# Binder design against a Chitinophagales response regulator

The target is a response regulator transcription factor from a Chitinophagales bacterium. The site combines a hydrophobic patch, formed by helices and a neighbouring loop, with a rim of charged and polar side chains.

Target sequence: METPIKVLVFDDNKRIRDSLEILFTSHTGFEWLGSYMNASEATDQVEIHSPDVVLMDIEMPGINGIEATQDIKREHPEQAIIMLTTFDDDEKVFDAICAGASGYVLKSRPLTDLIDAVKDVHMGGVPMTPSIARKMLDLFKQKNAPLKAEEFELTYREKEVLKHLVNGSSYKMIADNLKVSYETVHSHIKNIYKKLHVNSVSAAVSTALRHRL

The binder is a helical minibinder of 93 residues, starting from: MSLADELSEYLYEAADRGPDRLSPEARELFYATAERIEAAQRAGRHLSDREVFQILRNLIFFQVLLERAESEPDPERFRRLARRAARAVLRAI

This is the structural model for those sequences.
């Protein structure tokens, strides 16, 4: 008899936690380790419980599931984590994969789909909703796009905003320095992200320093 | 054109740009992955969107682990994990 798959859950919705408990205790081959309503202690709880698979809700009070996944993966890089969410958002899917998630499952799907998803990830598979492969290819291309200063086509104002970001200025400080509205700074930053093929301020700063922008 | 074809063409293109963008390890993996995708398709295997997603997930994770290794006090742990991710890419094809 094979050792049962140990499952730990983080989700702020009690109805979901109760439904998952019933699901995993009613099917053979699983060991339900419990659930938590938030992820503030998730790294310690993973260490204590030693789960085979973690089911992680993205939207929770305190730290969100992507942040919690990053924290867990810092200490336990091999931990299998499946993200659960009601969101079908390209940016959140990519962020979850970059945080180290093993898979991404929408709660709009029947929860019984999680039985196969947990088995798949435990065997080294990648559970996914079928609609995301094109999205992932496009984001992969953005991550690996060529980065030369001339090819970025940053405007003068975008270069000014990026310089302030590199120096650690907040959006409000940039707005004050450039004598523009906060909304204008946010618009420039959105365009900078698009042109540099990044999706965070830390990535934009890293790209700027790497290419001496 | 299939997602698998598009991925293999892109991997060759990205690897051919040289080292400014990719580490040697990533360039080698991109070439090897593209060659494996093309070989599988010549042999009559049509990679599904699920299989392409699995390859992409492991490629992204490989790159994240290599980047993480550059910033960590114990980089060899992350390089070992990156090598495991690279093997998982190739085994999936």
């Amino acid at each position: 008899m094979e050792t049962p798959i140990k499952v730990l859950v983080f989700d702020d919705n009690k109805r979901i936690r109760d439904s998952l408990e019933i699901l995993f205790t009613s099917h053979t081959g699983f060991e339900w380790l419990g659930s938590y309503m938030n992820a503030s202690e998730a790294t310690d709880q993973v260490e204590i419980h030693s789960p085979d698979v973690v089911l992680m809700d993205i939207e929770m009070p305190g730290i969100n599931g992507i942040e919690a996944t990053q924290d867990i993966k810092r200490e336990h890089p091999e931990q299998a984590i499946i993200m659960l969410t009601t969101f079908d958002d390209d940016e959140k899917v990519f962020d979850a994969i970059c945080a180290g998630a093993s898979g991404y499952v929408l709660k709009s799907r029947p929860l019984t789909d999680l039985i196969d998803a947990v088995k798949d990830v435990h065997m080294g598979g990648v559970p996914m909703t079928p609609s995301i492969a094109r999205k992932m290819l496009d984001l992969f291309k953005q991550k690996n796009a060529p980065l030369k200063a001339e090819e970025f086509e940053l405007t003068y104002r975008e270069k000014e905003v990026l310089k302030h970001l590199v120096n650690g200025s907040s959006y409000k400080m940039i707005a004050d320095n450039l004598k523009v509205s906060y909304e204008t700074v946010h618009s420039h930053i959105k365009n900078i992200y698009k042109k540099l093929h990044v999706n965070s301020v830390s990535a934009a700063v890293s790209t700027a320093l790497r290419h001496r922008l | 054109m299939s997602l698998a074809d598009e991925l293999s063409e892109y991997l060759y293109e990205a690897a051919d740009r040289g080292p400014d963008r990719l580490s040697p390890e990533a360039r080698e993996l991109f070439y090897a992955t593209a060659e494996r995708i093309e070989a599988a398709q010549r042999a009559g295997r049509h990679l599904s969107d699920r299989e392409v997603f699995q390859i992409l997930r492991n490629l992204i994770f490989f790159q994240v682990l290599l980047e993480r290794a550059e910033s960590e006090p114990d980089p060899e742990r992350f390089r070992r994990l990156a090598r495991r991710a690279a093997r998982a890419v190739l085994r999936a094809i």

At the start, binder helix 3 lies across target F94, I97, V126, M128, M136 and F140. Helix 1 follows the target helix from A133 to N144, and helix 4 reaches target P77 and E78. Every structure and outcome here is a computed view of the interface, not a laboratory finding. Swaps always refer to binder positions.

## 1. D20N/F61Y/L81Q

Binder D20, in the loop after helix 1, has no stable partner. F61 in helix 3 rests on target G100, and L81 in helix 4 on target P77. Predicted binding improves greatly over the start, and all three swaps are kept.

Y61 and Q81 retain those partners, while N20 grazes target H197 and nearby residues. Binder R57 gains a hydrogen bond to the backbone of target G100. More polar groups at 61 and 81 may suit the rim, but the contacts do little to explain so large a gain.

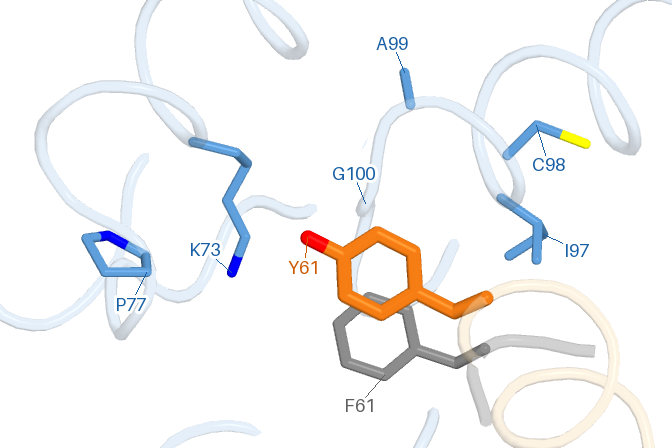
F61Y, with the old side chain in gray, the new one in orange, and target residues including I97, A99 and G100 in blue. Only one of the repeated predictions is pictured each time, with dashes for its possible hydrogen bonds; the text follows the consensus of the predictions, so the two can differ.

## 2. Y10K/E67K

Binder Y10 in helix 1 lies against target F140, K141 and N144, hydrogen bonding to the backbone of the last two. E67 in helix 3 forms a salt bridge with target K143. The mutant likely binds far more loosely than the best design so far and is dropped.

K10 touches only target K141, and K67 finds no partner. Both the missing ring and the added positive charge near target lysines are plausible causes.

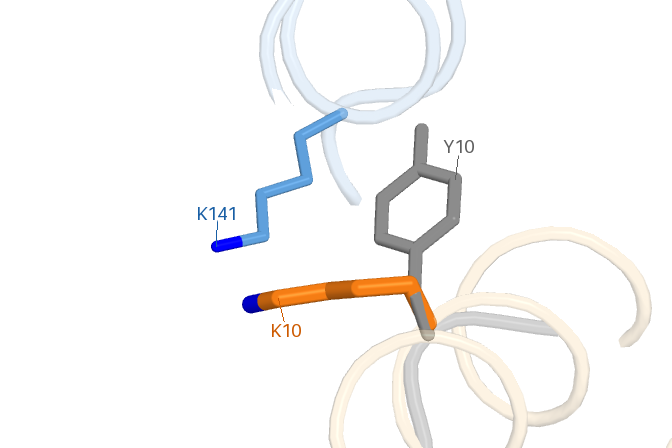
Y10K beside target K141, with the old binder laid onto the new pose.

## 3. Y10F/G18P/Q63M/V64G

Binder Y10 sits on target F140, K141 and N144, while loop residue G18 makes no lasting contact. In helix 3, Q63 touches target K143 and hydrogen bonds to N144, and V64 meets target C98. The combination is likely an improvement and becomes the best design so far.

F10 gives up the hydrogen bonds but keeps the packing and adds target A145. P18, M63 and G64 make only faint contacts. Binder D16 gains a salt bridge to target R210, and binder I60 reaches target C98. Proline may steady the loop and glycine may let helix 3 settle, though no swap is tested alone.

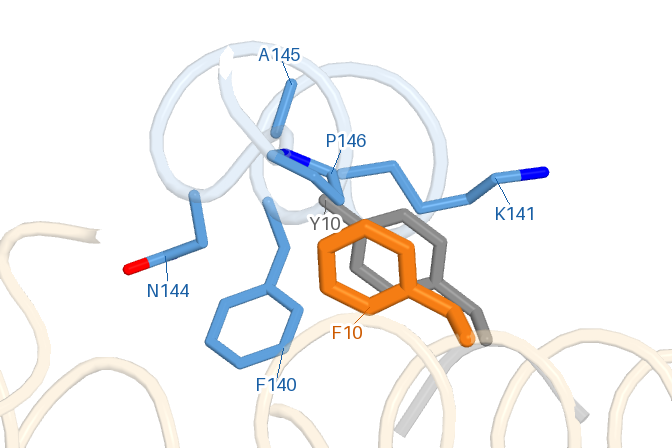
Y10F against target F140, K141, N144 and A145, with the old binder laid onto the new pose.

## 4. F10L/R57I/R68S

Binder F10 covers target F140, K141, N144 and A145. In helix 3, R57 lies along target I97, S102 and V126, and R68 sits near the similarly charged target R74. Modelled binding deteriorates sharply, so the swaps are discarded.

L10 no longer reaches target N144 or A145, and binder E6 loses its salt bridge to target K141. I57 trades target S102 for M128, while S68 hydrogen bonds to target Q70. Reduced coverage at position 10 may contribute, as may a branched, nonpolar residue at 57.

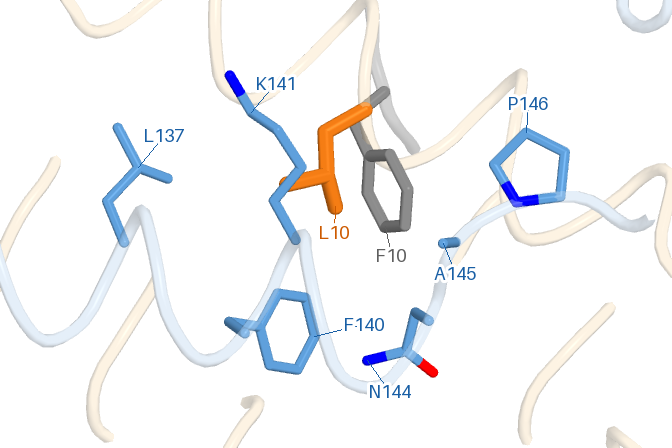
F10L near target F140, K141, N144 and A145.

## 5. F10L/L11F/F53M

Binder F10 and its neighbour L11 both touch target F140. F53 in helix 3 spans target I97, V126, M128, I132, A133 and M136. These swaps likely make a much looser binder, and none is kept.

L10 again falls short of target N144 and A145, F11 stays on target F140, and M53 retains only target V126 and A133. The salt bridge to target R210 also disappears. Thinner packing is a reasonable explanation, and F10L is a suspect because it recurs from mutant 4.

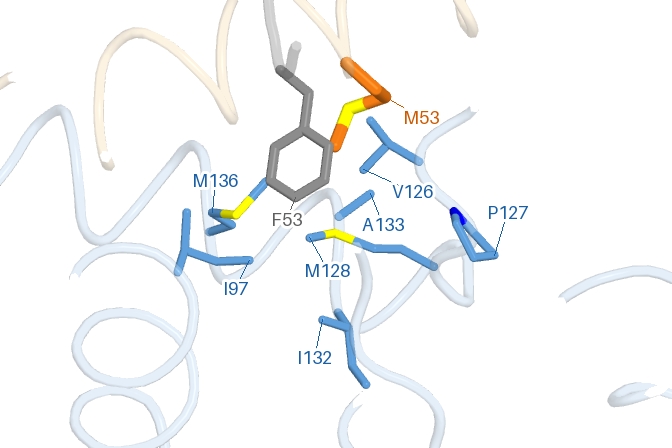
F53M among target V126, M128, I132, A133 and M136.

## 6. F10Y/P18G/Y61F

This mutant restores three starting residues. Binder F10 reaches from target F140 to A145, P18 brushes target F152, and Y61 rests on target A99 and G100. The reversal is likely a setback and is not adopted.

Y10 holds only target F140 and K141, G18 has no partner, and F61 loses target A99. Binder D16 also parts from target R210, perhaps because glycine loosens the loop. The result supports F10, P18 and Y61 as a group.

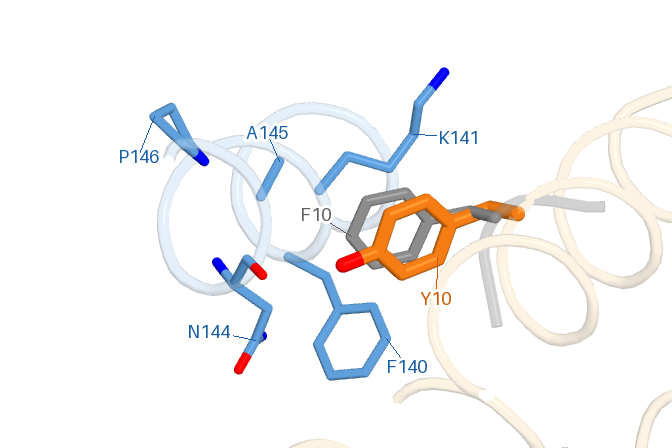
F10Y near target F140, K141, N144 and A145.

## 7. P19E/G64V

Binder P19, in the loop, leans on target H197, and G64 in helix 3 only skims target C98. Binding is predicted to deteriorate, so both positions stay as they are.

E19 leaves target H197 for a glancing contact with L147. V64 regains its packing against target C98, yet the mutant fares worse. The loop may be a poor place for glutamate, or valine may keep helix 3 from settling.

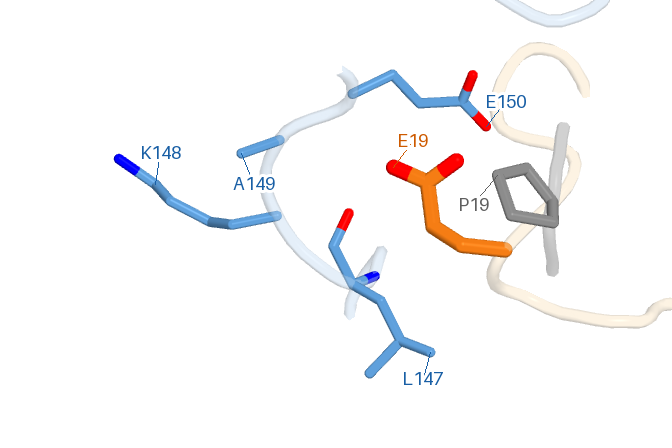
P19E near target L147, K148, A149 and E150, with the old binder laid onto the new pose.

## 8. D16F/P19H/I60F/R68L

In the binder loop, D16 pairs with target R210 and P19 touches target H197. In helix 3, I60 nestles among target F94, I97, C98 and F140, and R68 lies near target R74. The mutant is likely a far looser binder than the best design so far and is set aside.

F16 and L68 have no stable partners, and H19 makes only light contact. F60 loses target I97 while reaching M136 and L139. The larger ring may fit the hydrophobic patch less well, although the other swaps could share the blame.

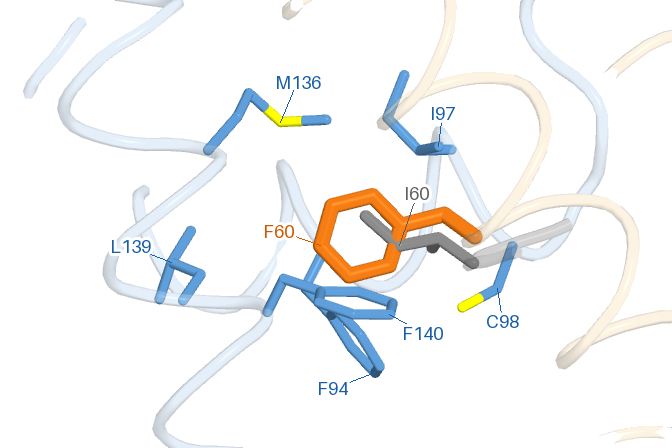
I60F among target F94, I97, C98, M136, L139 and F140.

## 9. L7W/A14M/F53H/R68D

In helix 1, binder L7 touches target L137 and A14 grazes target N144 and P146. F53 covers the patch around target M128, and R68 is near target R74. The set is likely a major setback and is dropped.

The mutant cannot be placed reliably on the target, so there are no new contacts to interpret. Crowding by two larger side chains on helix 1 is one possibility.

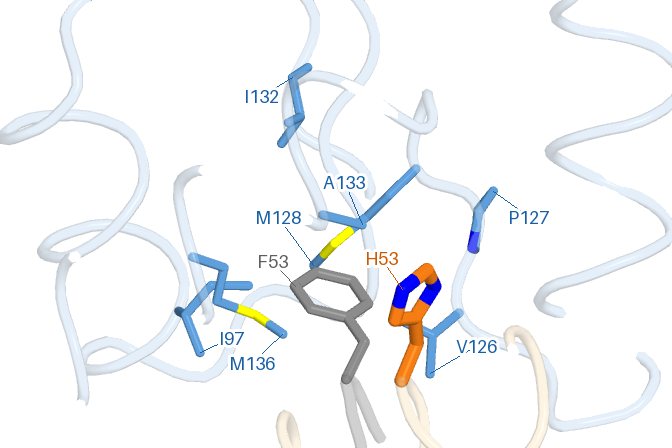
F53H with target V126, M128, I132, A133 and M136.

## 10. F53Q/Q81E

Binder F53 spreads over the hydrophobic patch, including target V126, M128, A133 and M136, while Q81 touches target P77. Predicted binding remains comparable, and the best design so far stands.

Q53 keeps only target M128 and A133, and E81 stays on target P77. Binder P19 gains contacts with target L196 and T207, and binder R21 forms a salt bridge with target E151. Either the ring at 53 matters less than its broad footprint suggests, or gains elsewhere offset its loss.

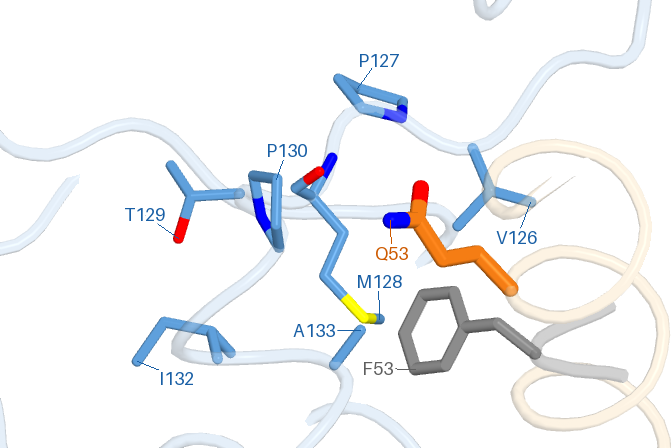
F53Q near target V126, M128, I132 and A133.

## 11. L11A/P19F

Binder L11 touches target F140, and P19 touches target H197. The pair of swaps likely makes the binder neither tighter nor looser and is not carried forward.

A11 loses its contact, F19 lies against target S206 and R210, and binder D16 loses its salt bridge. Neither L11 nor that bridge appears essential, though the new ring may compensate.

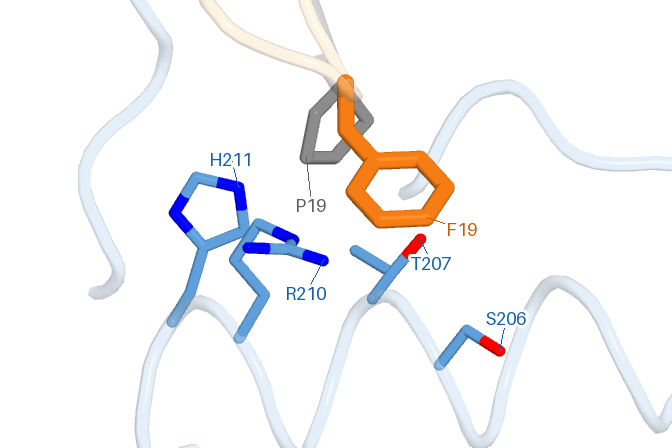
P19F near target S206, T207, R210 and H211, with the old binder laid onto the new pose.

## 12. F10M/P18A/P19D/R84N

Binder F10 covers target F140, K141, N144 and A145. P18 brushes target F152, P19 meets target H197, and R84 in helix 4 just reaches target P77. This mutant is likely a large setback and is discarded.

M10, like leucine, misses target N144 and A145. A18 now meets target L154, T155 and K159, D19 grazes target L147, and N84 has no partner. Removing both prolines may rearrange the loop, and the result again fits a preference for a ring at position 10.

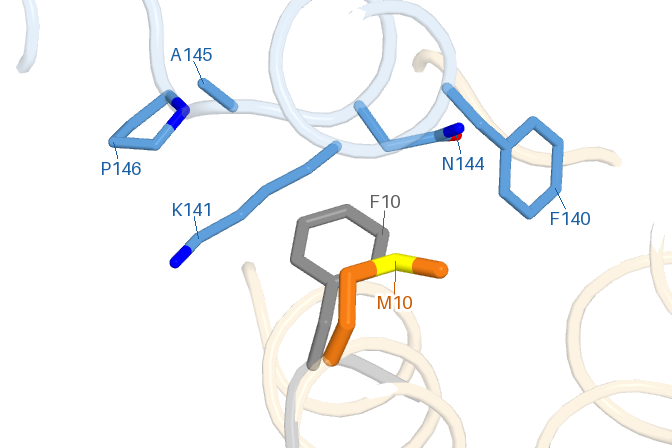
F10M near target F140, K141, N144 and A145.

## 13. R57H/R77L

Binder R57 lies on target I97, S102 and V126. R77 in helix 4 forms a salt bridge with target E75 but sits close to the positive target R74. Computed binding improves, and the mutant becomes the best design so far.

H57 keeps the same neighbours and adds a hydrogen bond to the backbone of target A101. L77 rests against target R74, which also gains a salt bridge from binder E72. Relief of charge repulsion, a compact polar fit at 57, or both may account for the gain.

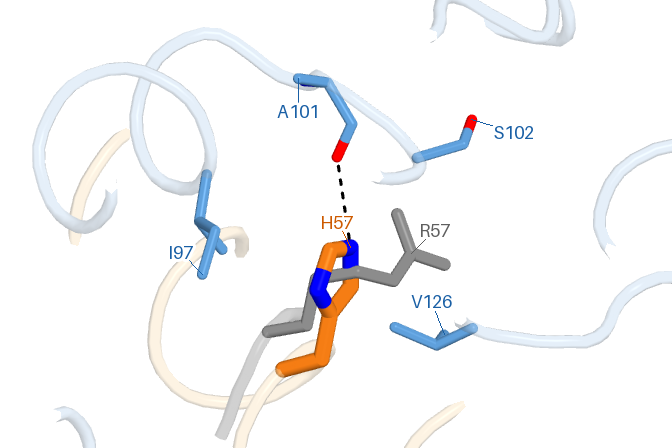
R57H among target I97, A101, S102 and V126.

## 14. P18F/R84H

In the updated design, binder P18 has no consistent contact, and R84 forms a salt bridge with target E78. The swaps likely leave binding neither tighter nor looser and are not kept.

F18 finds target P146, while H84 loses the bridge. The effects may cancel, or both may be small at these peripheral positions.

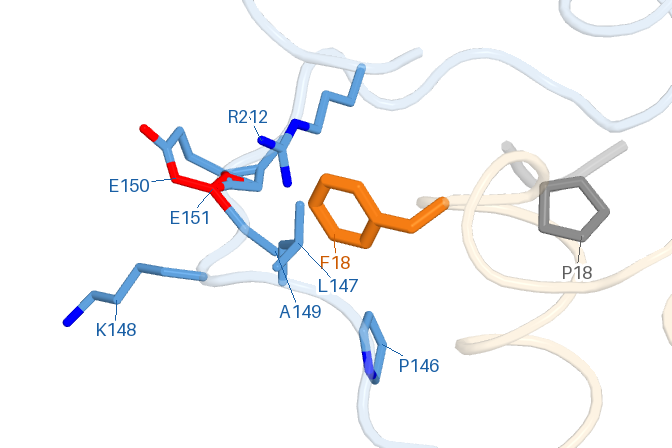
P18F near target P146, L147 and E151.

## 15. R21Q/M63A/R84P

Binder loop residue R21 touches target L147, hydrogen bonds to the backbone of target K143 and pairs with target E151. M63 skims target F140 and N144, and R84 pairs with target E78. The mutant is likely a setback and is dropped.

Q21 retains only target L147, and neither A63 nor P84 holds a contact. The lost polar interactions probably contribute, and proline may also distort helix 4.

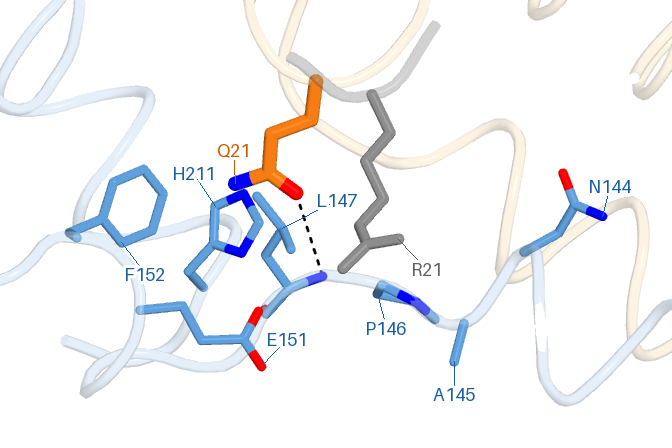
R21Q near target N144, L147 and E151.

## What the predictions favor

The best design overall is mutant 13, which carries Y10F/G18P/D20N/R57H/F61Y/Q63M/V64G/R77L/L81Q. It is predicted to bind far better than the start, with a confidently modelled interface.

Final sequence: MSLADELSEFLYEAADRPPNRLSPEARELFYATAERIEAAQRAGRHLSDREVFQILHNLIYFMGLLERAESEPDPELFRRQARRAARAVLRAI

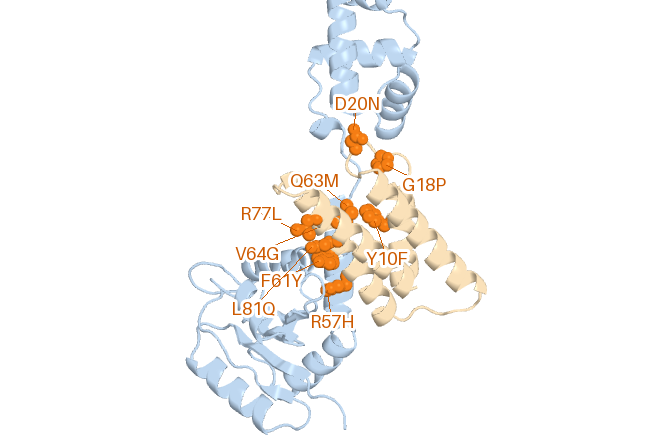
The final complex, with the target in pale blue, the binder in pale orange and the side chains that differ from the start as orange spheres.

The predictions favor a hydrophobic centre, with binder L7, L56, L59 and I60 covering the surface around target F94, I97, L137 and F140. Beside it they favor phenylalanine at binder position 10, reaching target N144 and A145, histidine at 57 by the backbone of target A101, and tyrosine at 61 over target A99 and G100. Binder F53 covers target V126 and M128, although glutamine is tolerated in one combination.

At the rim, the favored design complements the target's charges: binder E6 pairs with target R134 and K141, binder R21 with target E151, and binder R50 with target D120. Target R74 is met by binder L77 and E72.

Swaps to avoid, on these predictions, are non-aromatic residues at binder position 10, acidic residues at 19, lysine at 67, added bulk at 7, 14 or 60, and proline within helix 4. Every mutant combines swaps, so each of these preferences remains an inference.